The target is holo-[acyl-carrier-protein] synthase from Bacteroidota.

Target sequence: MIIGIGCDIVDHKISESLEWDSKPHTINRILSDEEMMLYDSHKTLNFIAGRFAAKEAILKCLGTGMQDGISLRQIQILKSEDGNPIVQLMGQAKQISDNMGVDAWHLSISHCASYSIAFAIAEKK

Starting minibinder sequence: GPNSPLKSPERKKVAREVLKSIIQEKGLSISEVLEAVEAQREQAKKQGNEAMFDLYADLAEFLKEQQ

Backbone model:
């Protein structure tokens, strides 16, 4: 049973003008320590913009946001050996997801020249 | 804002393609995804988020065509 969907889009002109890939404070606000290890191997604005869009989409699935004091670092997007995204929640984000009964996350991140888009789908099996 | 990135026809087309892809790849029910999209469309309306309302309205129309 699908119990939530979220979508978010990041305009690359915004992430470029704000220099997300060269501002340590911005990077640390978006990426967890584990995700920083992935970023270090392929440092691109698309990596940061895509994960920002994905984390916002996941928060929309949960019906919450950063205004409730939830850090984007509580949402980790790791990779399987096949390169598929793996969603791992921590802290308050995890508590909300568990309370909703989410058993599976489906995530897609796509890029074009102008923007990054993400869809997140929360499923209860 | 008045220059929302979600108003572009190109963005709607890409959103349809991404959503179709995840439904097919994960074997998700179109009817269940449509229900979730309609719920988000209603949330966007309540929040006065015209850009997201318009995007979810387009996605709902697309999903109805897939049924």
């Amino acid at each position: 049973m699908i119990i939530g969907i979220g979508c978010d889009i990041v305009d690359h002109k915004i992430s470029e003008s704000l220099e997300w890939d060269s501002k340590p404070h911005t990077i640390n606000r978006i990426l967890s320590d584990e995700e920083m290890m992935l970023y270090d191997s392929h440092k691109t604005l698309n990596f940061i913009a895509g994960r920002f869009a994905a984390k916002e989409a996941i928060l929309k699935c949960l019906g919450t946001g950063m205004q409730d004091g939830i850090s984007l670092r509580q949402i980790q997007i790791l990779k399987s050996e096949d390169g598929n995204p793996i969603v791992q929640l921590m802290g308050q984000a995890k508590q909300i997801s568990d309370n909703m009964g989410v058993d599976a996350w489906h995530l897609s991140i796509s890029h074009c020249a102008s923007y990054s888009i993400a869809f997140a789908i929360a499923e209860k099996k | 804002g008045p220059n929302s990135p979600l108003k572009s026809p190109e963005r709607k087309k890409v959103a349809r393609e991404v959503l179709k892809s995840i439904i097919q790849e994960k074997g998700l029910s179109i009817s269940e995804v449509l229900e979730a999209v309609e719920a988000q469309r209603e949330q966007a309306k309540k929040q006065g988020n015209e850009a997201m309302f318009d995007l979810y309205a387009d996605l709902a129309e697309f999903l109805k065509e897939q049924q």

All structures and binding outcomes here are computational predictions, and none has been measured.

The starting binder is the first baseline. What happens with L to I at position 6 and K to Y at position 26, where the old side chains rest against target I9 and H106, respectively?

The modelled interface deteriorates sharply, and the variant cannot be placed reliably on the target. With no dependable contacts to inspect, neither edit can be singled out, and both are dropped.

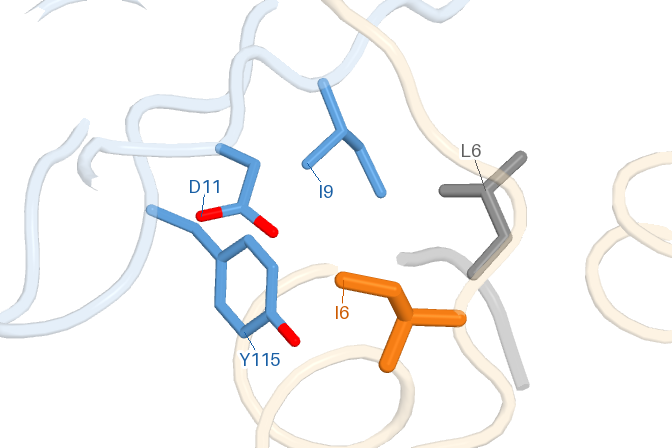
L to I at binder position 6 near target I9, D11 and Y115, with the old side chain gray, the new one orange and target residues blue. Throughout, dashed lines are the polar contacts of just the one model drawn; the discussion ignores those that don't recur across predictions.

Binder L28, in a loop, touches target I2, H106 and I121, while E32 in helix 3 lies against target I2 and hydrogen-bonds to its backbone. How does L to I at position 28 fare with E to A at position 32?

Far worse than the baseline, in the model. I28 keeps target I2 and H106 but loses I121, and A32 touches I2 without the hydrogen bond. Alanine has no polar side chain to offer a backbone, which may explain part of the loss.

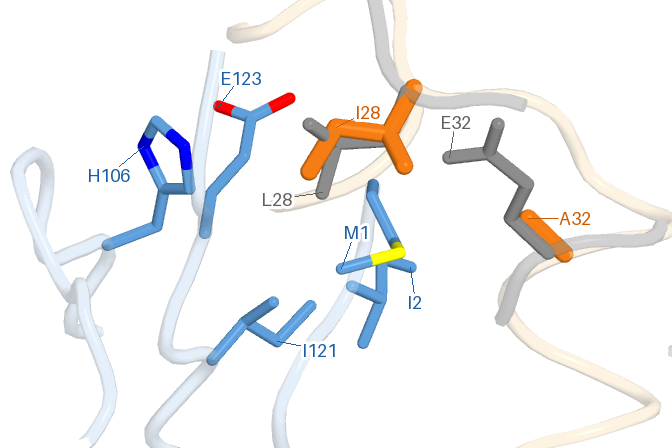
L to I at position 28 and E to A at position 32, with target M1, I2, H106, I121 and E123.

Binder E32 bonds to the target's I2 backbone, and L59 in helix 4 meets target F119. What follows from E to D at position 32 and L to E at position 59?

The modelled interface deteriorates badly, leaving no trustworthy binding arrangement. Aspartate may be too short to reach the backbone, and glutamate may put a charge against a nonpolar ring, but the two effects cannot be separated.

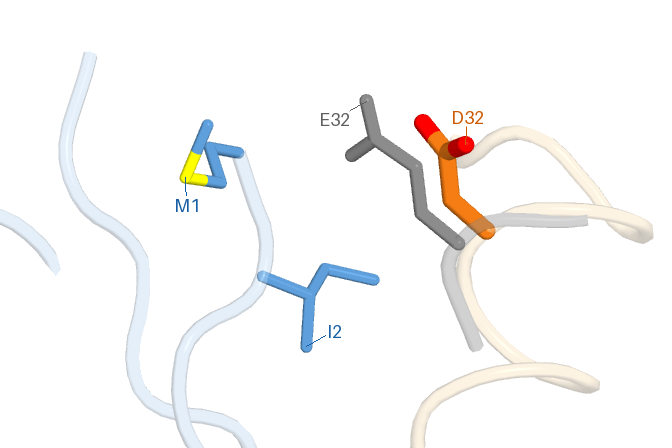
E to D at position 32 beside target M1 and I2.

In binder helix 2, A15 touches target F119, and I22 sits against the strand residues H106, L107, S108 and I121. What about A to Q at position 15 with I to V at position 22?

Again the modelled interface deteriorates greatly, and the binder's position becomes uncertain. Valine may cover too little of the strand surface, or the larger, polar glutamine may fit poorly.

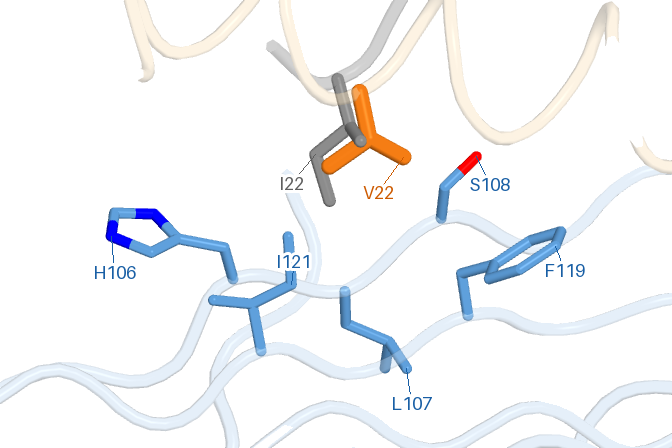
I to V at position 22, with target H106, L107, S108, F119 and I121.

Binder R11 forms a salt bridge with target D11 and touches Y115, while binder L55 contacts target C7. What is the effect of R to K at position 11 and L to K at position 55?

A large deterioration of the modelled interface. K11 keeps target Y115 but loses the salt bridge, and binder L6, V14 and L28 also shed contacts. K55 hydrogen-bonds to the target's C7 backbone, yet sits close to target K60, so repulsion between positive charges is a plausible contributor.

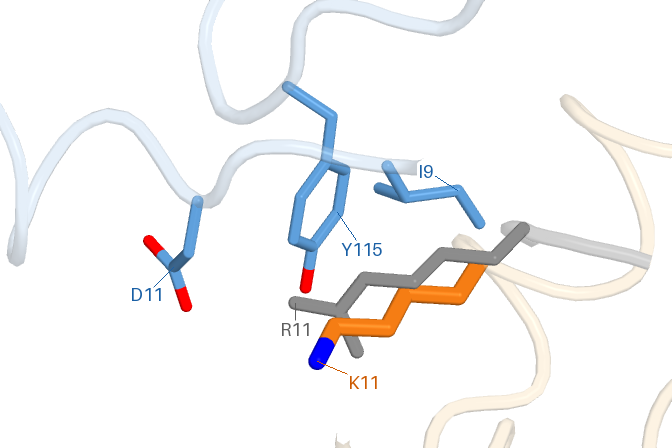
R to K at position 11 near target I9, D11 and Y115.

Binder I22 lies across target H106, L107, S108 and I121. What does I to F at position 22 do on its own?

The modelled interface improves greatly, and this variant becomes the baseline. F22 retains those neighbours and adds target F119; a broad, nonpolar ring probably covers this strand surface more fully. Elsewhere, binder E10, R11 and V18 gain contacts with target Y115, I9 and S110, respectively, while V14, A15 and L28 lose some.

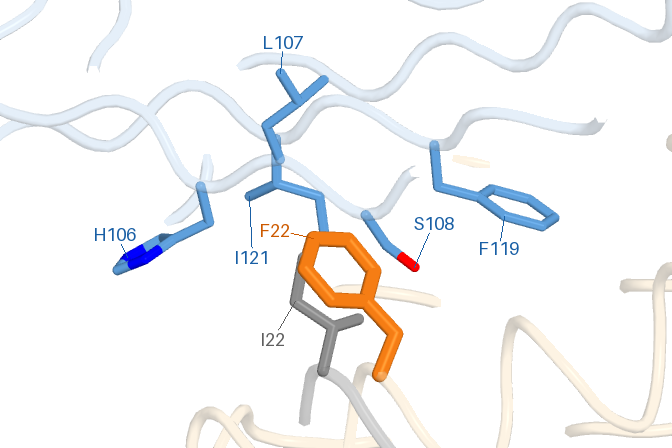
I to F at position 22 among target H106, L107, S108, F119 and I121.

In helix 2 of this baseline, E10 touches target Y115 and L19 touches target F119. How do E to R at position 10 and L to M at position 19 compare?

The modelled interface deteriorates steeply. R10 finds no lasting partner, M19 still meets target F119, and binder L28 loses target I2. These modest shifts do not clearly explain so large a drop.

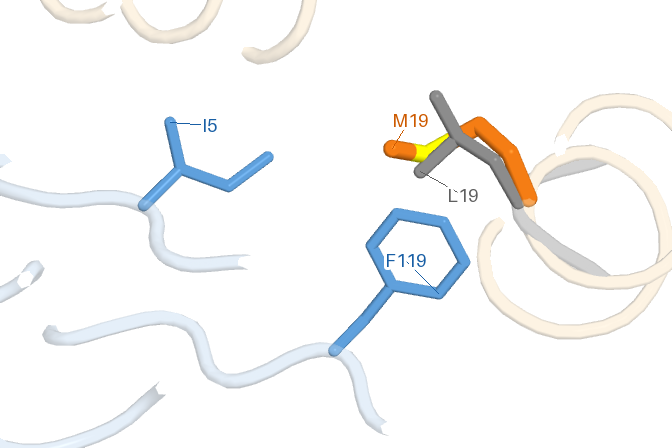
L to M at position 19 near target I5 and F119.

Binder F22 spans target H106, L107, S108, F119 and I121, and E32 bonds to the target's I2 backbone. What comes of F to L at position 22 and E to A at position 32?

There is a clear deterioration in the modelled interface. L22 gives up target L107 and F119, and A32 again lacks the hydrogen bond. Reduced coverage and the missing polar anchor could both contribute, despite some contacts gained elsewhere.

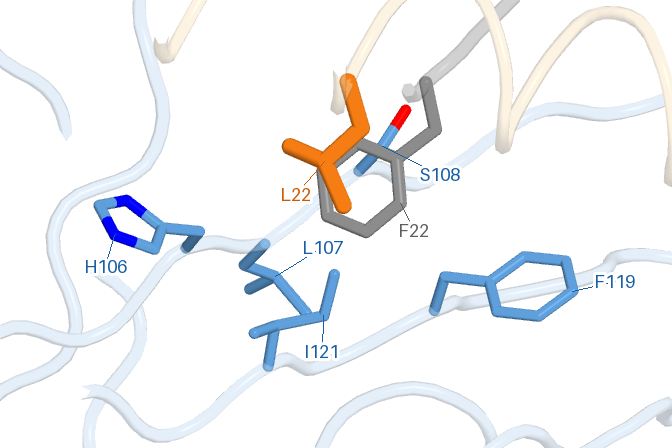
F to L at position 22, with target H106, L107, S108, F119 and I121.

Binder Q40 in helix 3 rests against target I5 and hydrogen-bonds to the backbone at I5 and K60. What if Q to Y at position 40 accompanies F to N at position 22, where the ring covers the patch around target F119?

The modelled interface deteriorates severely, with no credible placement for the binder. Small, polar asparagine seems a poor substitute for the ring, and tyrosine may be unable to reproduce glutamine's bonds.

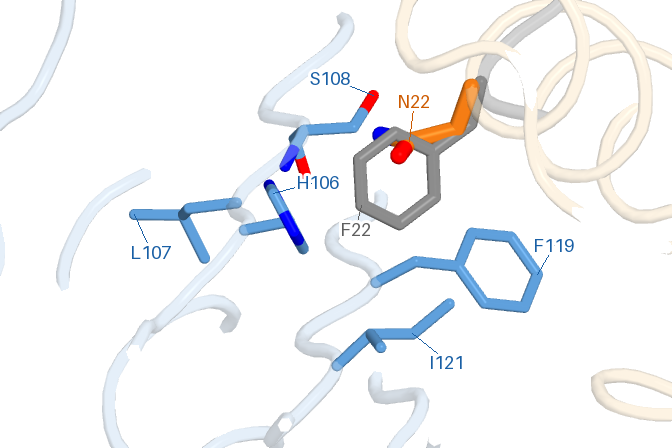
F to N at position 22, overlaid on the earlier design's pose, with target H106, L107, S108, F119 and I121.

Binder P2, in a loop, has no persistent target contact, and M52 in helix 4 only grazes target C7 and K60. What results from P to N at position 2 and M to F at position 52?

The modelled interface is essentially unchanged, so the baseline stays. N2 remains unengaged and F52 leans against target D8, while binder E10 loses target Y115. A nonpolar ring probably offers an aspartate little.

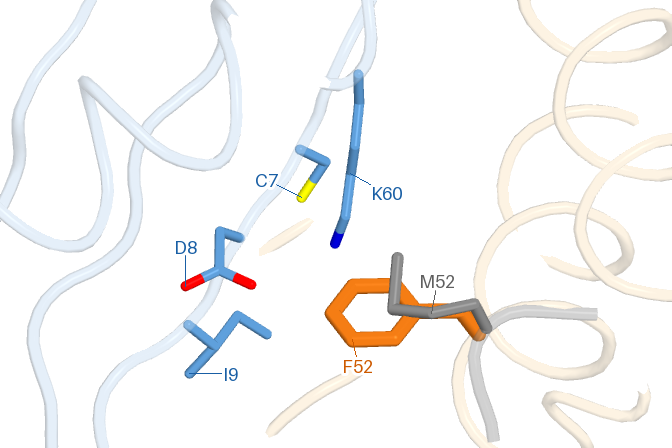
M to F at position 52 near target C7, D8, I9 and K60.

Binder F22 and K26 both touch target H106, with F22 extending to F119 and I121. How does the binder respond to F to Y at position 22 and K to R at position 26?

Although both edits look conservative, the modelled interface deteriorates drastically and no dependable pose emerges. Tyrosine's hydroxyl may be awkward to bury here, but the bulkier arginine could also be responsible.

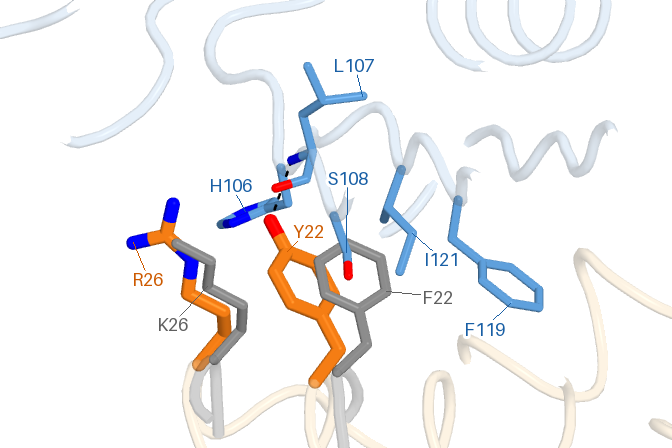
F to Y at position 22 and K to R at position 26, with target H106, L107, S108, F119 and I121.

In binder helix 4, L55 brushes target C7 and I9, and L59 contacts target F119. Where do L to F at position 55 and L to Y at position 59 lead?

To a far poorer modelled interface, with the binder's location unresolved. Two aromatic rings a helical turn apart may need more room than this surface allows.

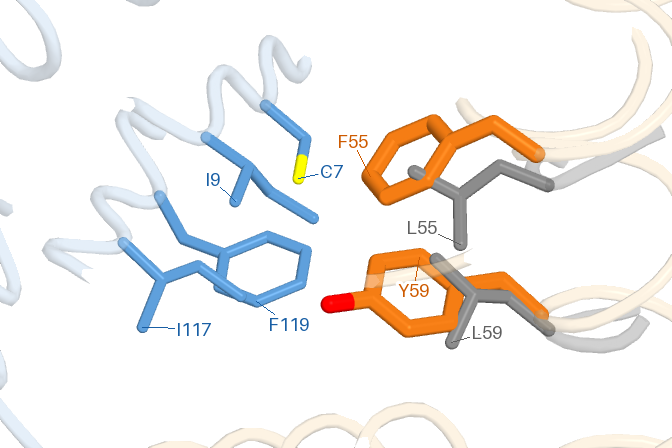
L to F at position 55 and L to Y at position 59, overlaid on the earlier design's pose, with target C7, I9, I117 and F119.

Binder A36 and V37, in helix 3, both lie against target I5. What happens with A to V at position 36 and V to R at position 37?

The modelled interface deteriorates heavily, and the complex is too uncertain to interpret. Both replacements are larger, so crowding where the helix meets the target strand is a reasonable guess.

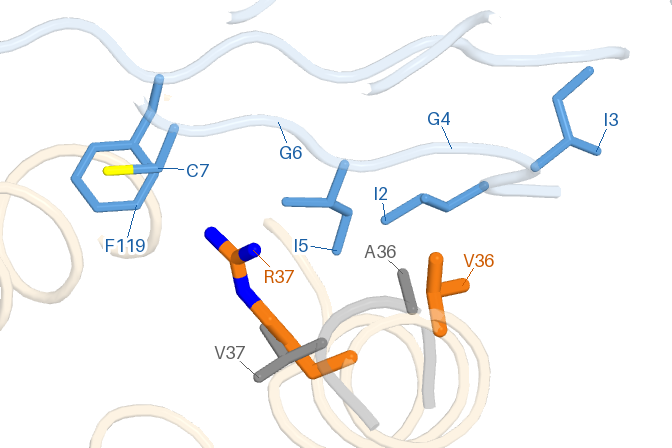
A to V at position 36 and V to R at position 37, beside target I2 through C7 and F119.

Binder E32 bonds to the target's I2 backbone, while M52 makes only glancing contact with target C7 and K60. How do E to Q at position 32 and M to Y at position 52 perform?

The modelled interface improves, and both edits enter the baseline. Q32 preserves the backbone bond. Y52 rests against target D8 and hydrogen-bonds to both D8 and the I9 backbone. Since phenylalanine brought no apparent gain here, the hydroxyl is a likely contributor, though this variant does not isolate it.

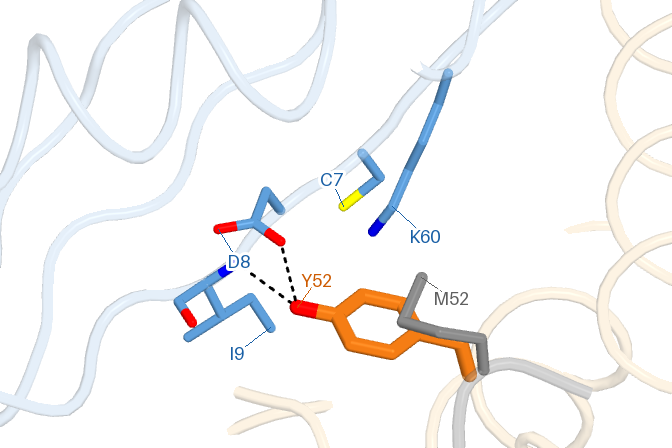
M to Y at position 52, with target C7, D8, I9 and K60.

Binder A15 now skims target I117 and F119, and Y52 bonds to target D8 and I9. What follows from A to Q at position 15 and Y to F at position 52?

The modelled interface deteriorates by a wide margin. Q15 contacts target I9 and I117, while F52 loses the hydrogen bonds and meets target K60 instead. Binder Q32 also loses its backbone bond. This fits a useful role for the hydroxyl, although Q15, now in a second much poorer variant, may share the blame.

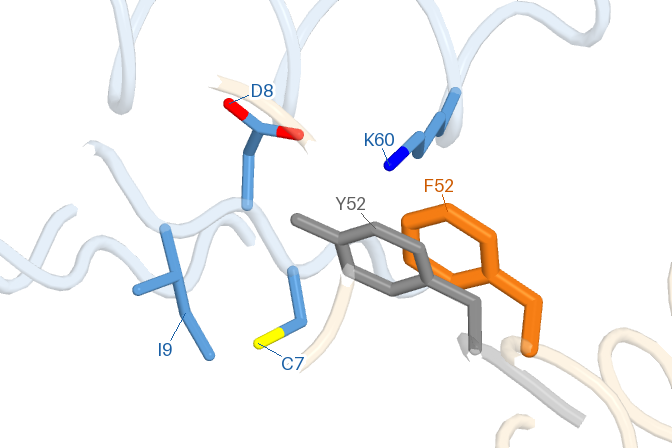
Y to F at position 52 near target C7, D8, I9 and K60.

Binder R11 at this stage touches target I9 and Y115, and V37 touches target I5. What do R to I at position 11 and V to T at position 37 produce?

An improvement in the modelled interface, so both are carried forward. I11 keeps the same partners, while T37 only brushes target I5. Binder P5, L6 and A36 gain contacts with target Y115, I9 and G4, respectively. A compact nonpolar side chain may suit I9 and Y115 better than a long charged one, though the credit cannot be divided between the edits.

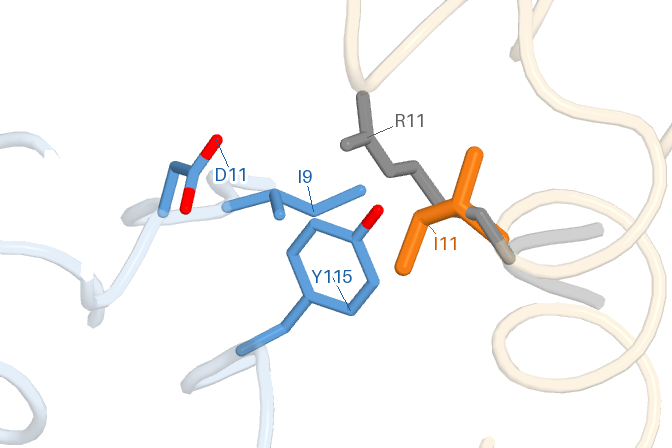
R to I at position 11 beside target I9, D11 and Y115.

Binder K26 touches target H106, and Q32 bonds to the target's I2 backbone. What is the result of K to M at position 26 and Q to E at position 32?

The modelled interface holds about level, and neither edit is kept. M26 makes only faint contact with target H106, while E32 maintains the backbone bond. Reach and hydrogen bonding seem to matter more than charge at position 32.

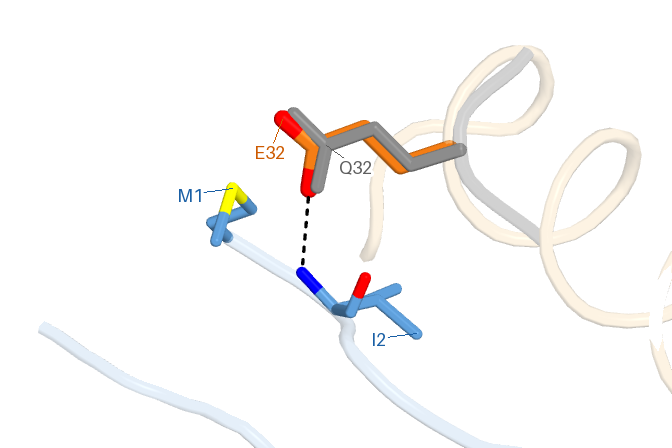
Q to E at position 32 beside target M1 and I2.

The best design carries I11, F22, Q32, T37 and Y52. Its modelled interface is far better than the starting one and is predicted with confidence.

Final sequence: GPNSPLKSPEIKKVAREVLKSFIQEKGLSISQVLEATEAQREQAKKQGNEAYFDLYADLAEFLKEQQ

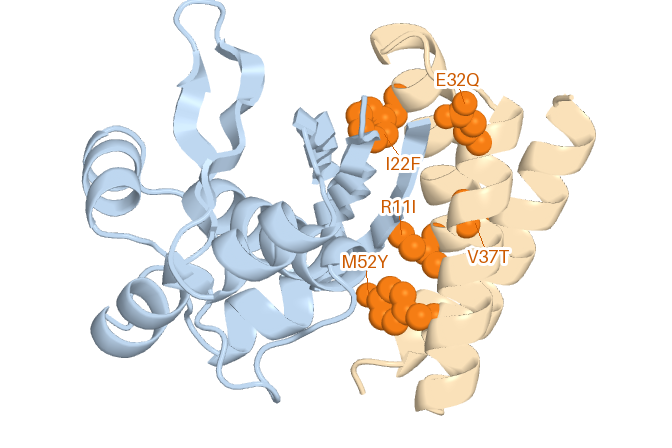
The whole final complex, with the target pale blue, the binder pale orange and side chains that differ from the start as orange spheres.

The predictions favor a binder that covers the target's strands with nonpolar side chains and anchors itself with hydrogen bonds. The firmest preference is phenylalanine at binder position 22, across target H106, L107, S108, F119 and I121. Binder V18, L19 and L59 also surround target F119, and isoleucine at position 11 appears to suit target I9 and Y115. For anchors, the models favor tyrosine at position 52 beside target D8 and I9, and glutamine or glutamate at position 32 for the I2 backbone, with binder Q40 and Y56 supplying further backbone bonds.

The warnings are less certain, because they come from paired edits. The predictions disfavor smaller or more polar residues at binder position 22, shorter ones at 32, glutamine at 15, added bulk at 36 and 37 or at 55 and 59, a positive charge near target K60, and a negative one against target F119.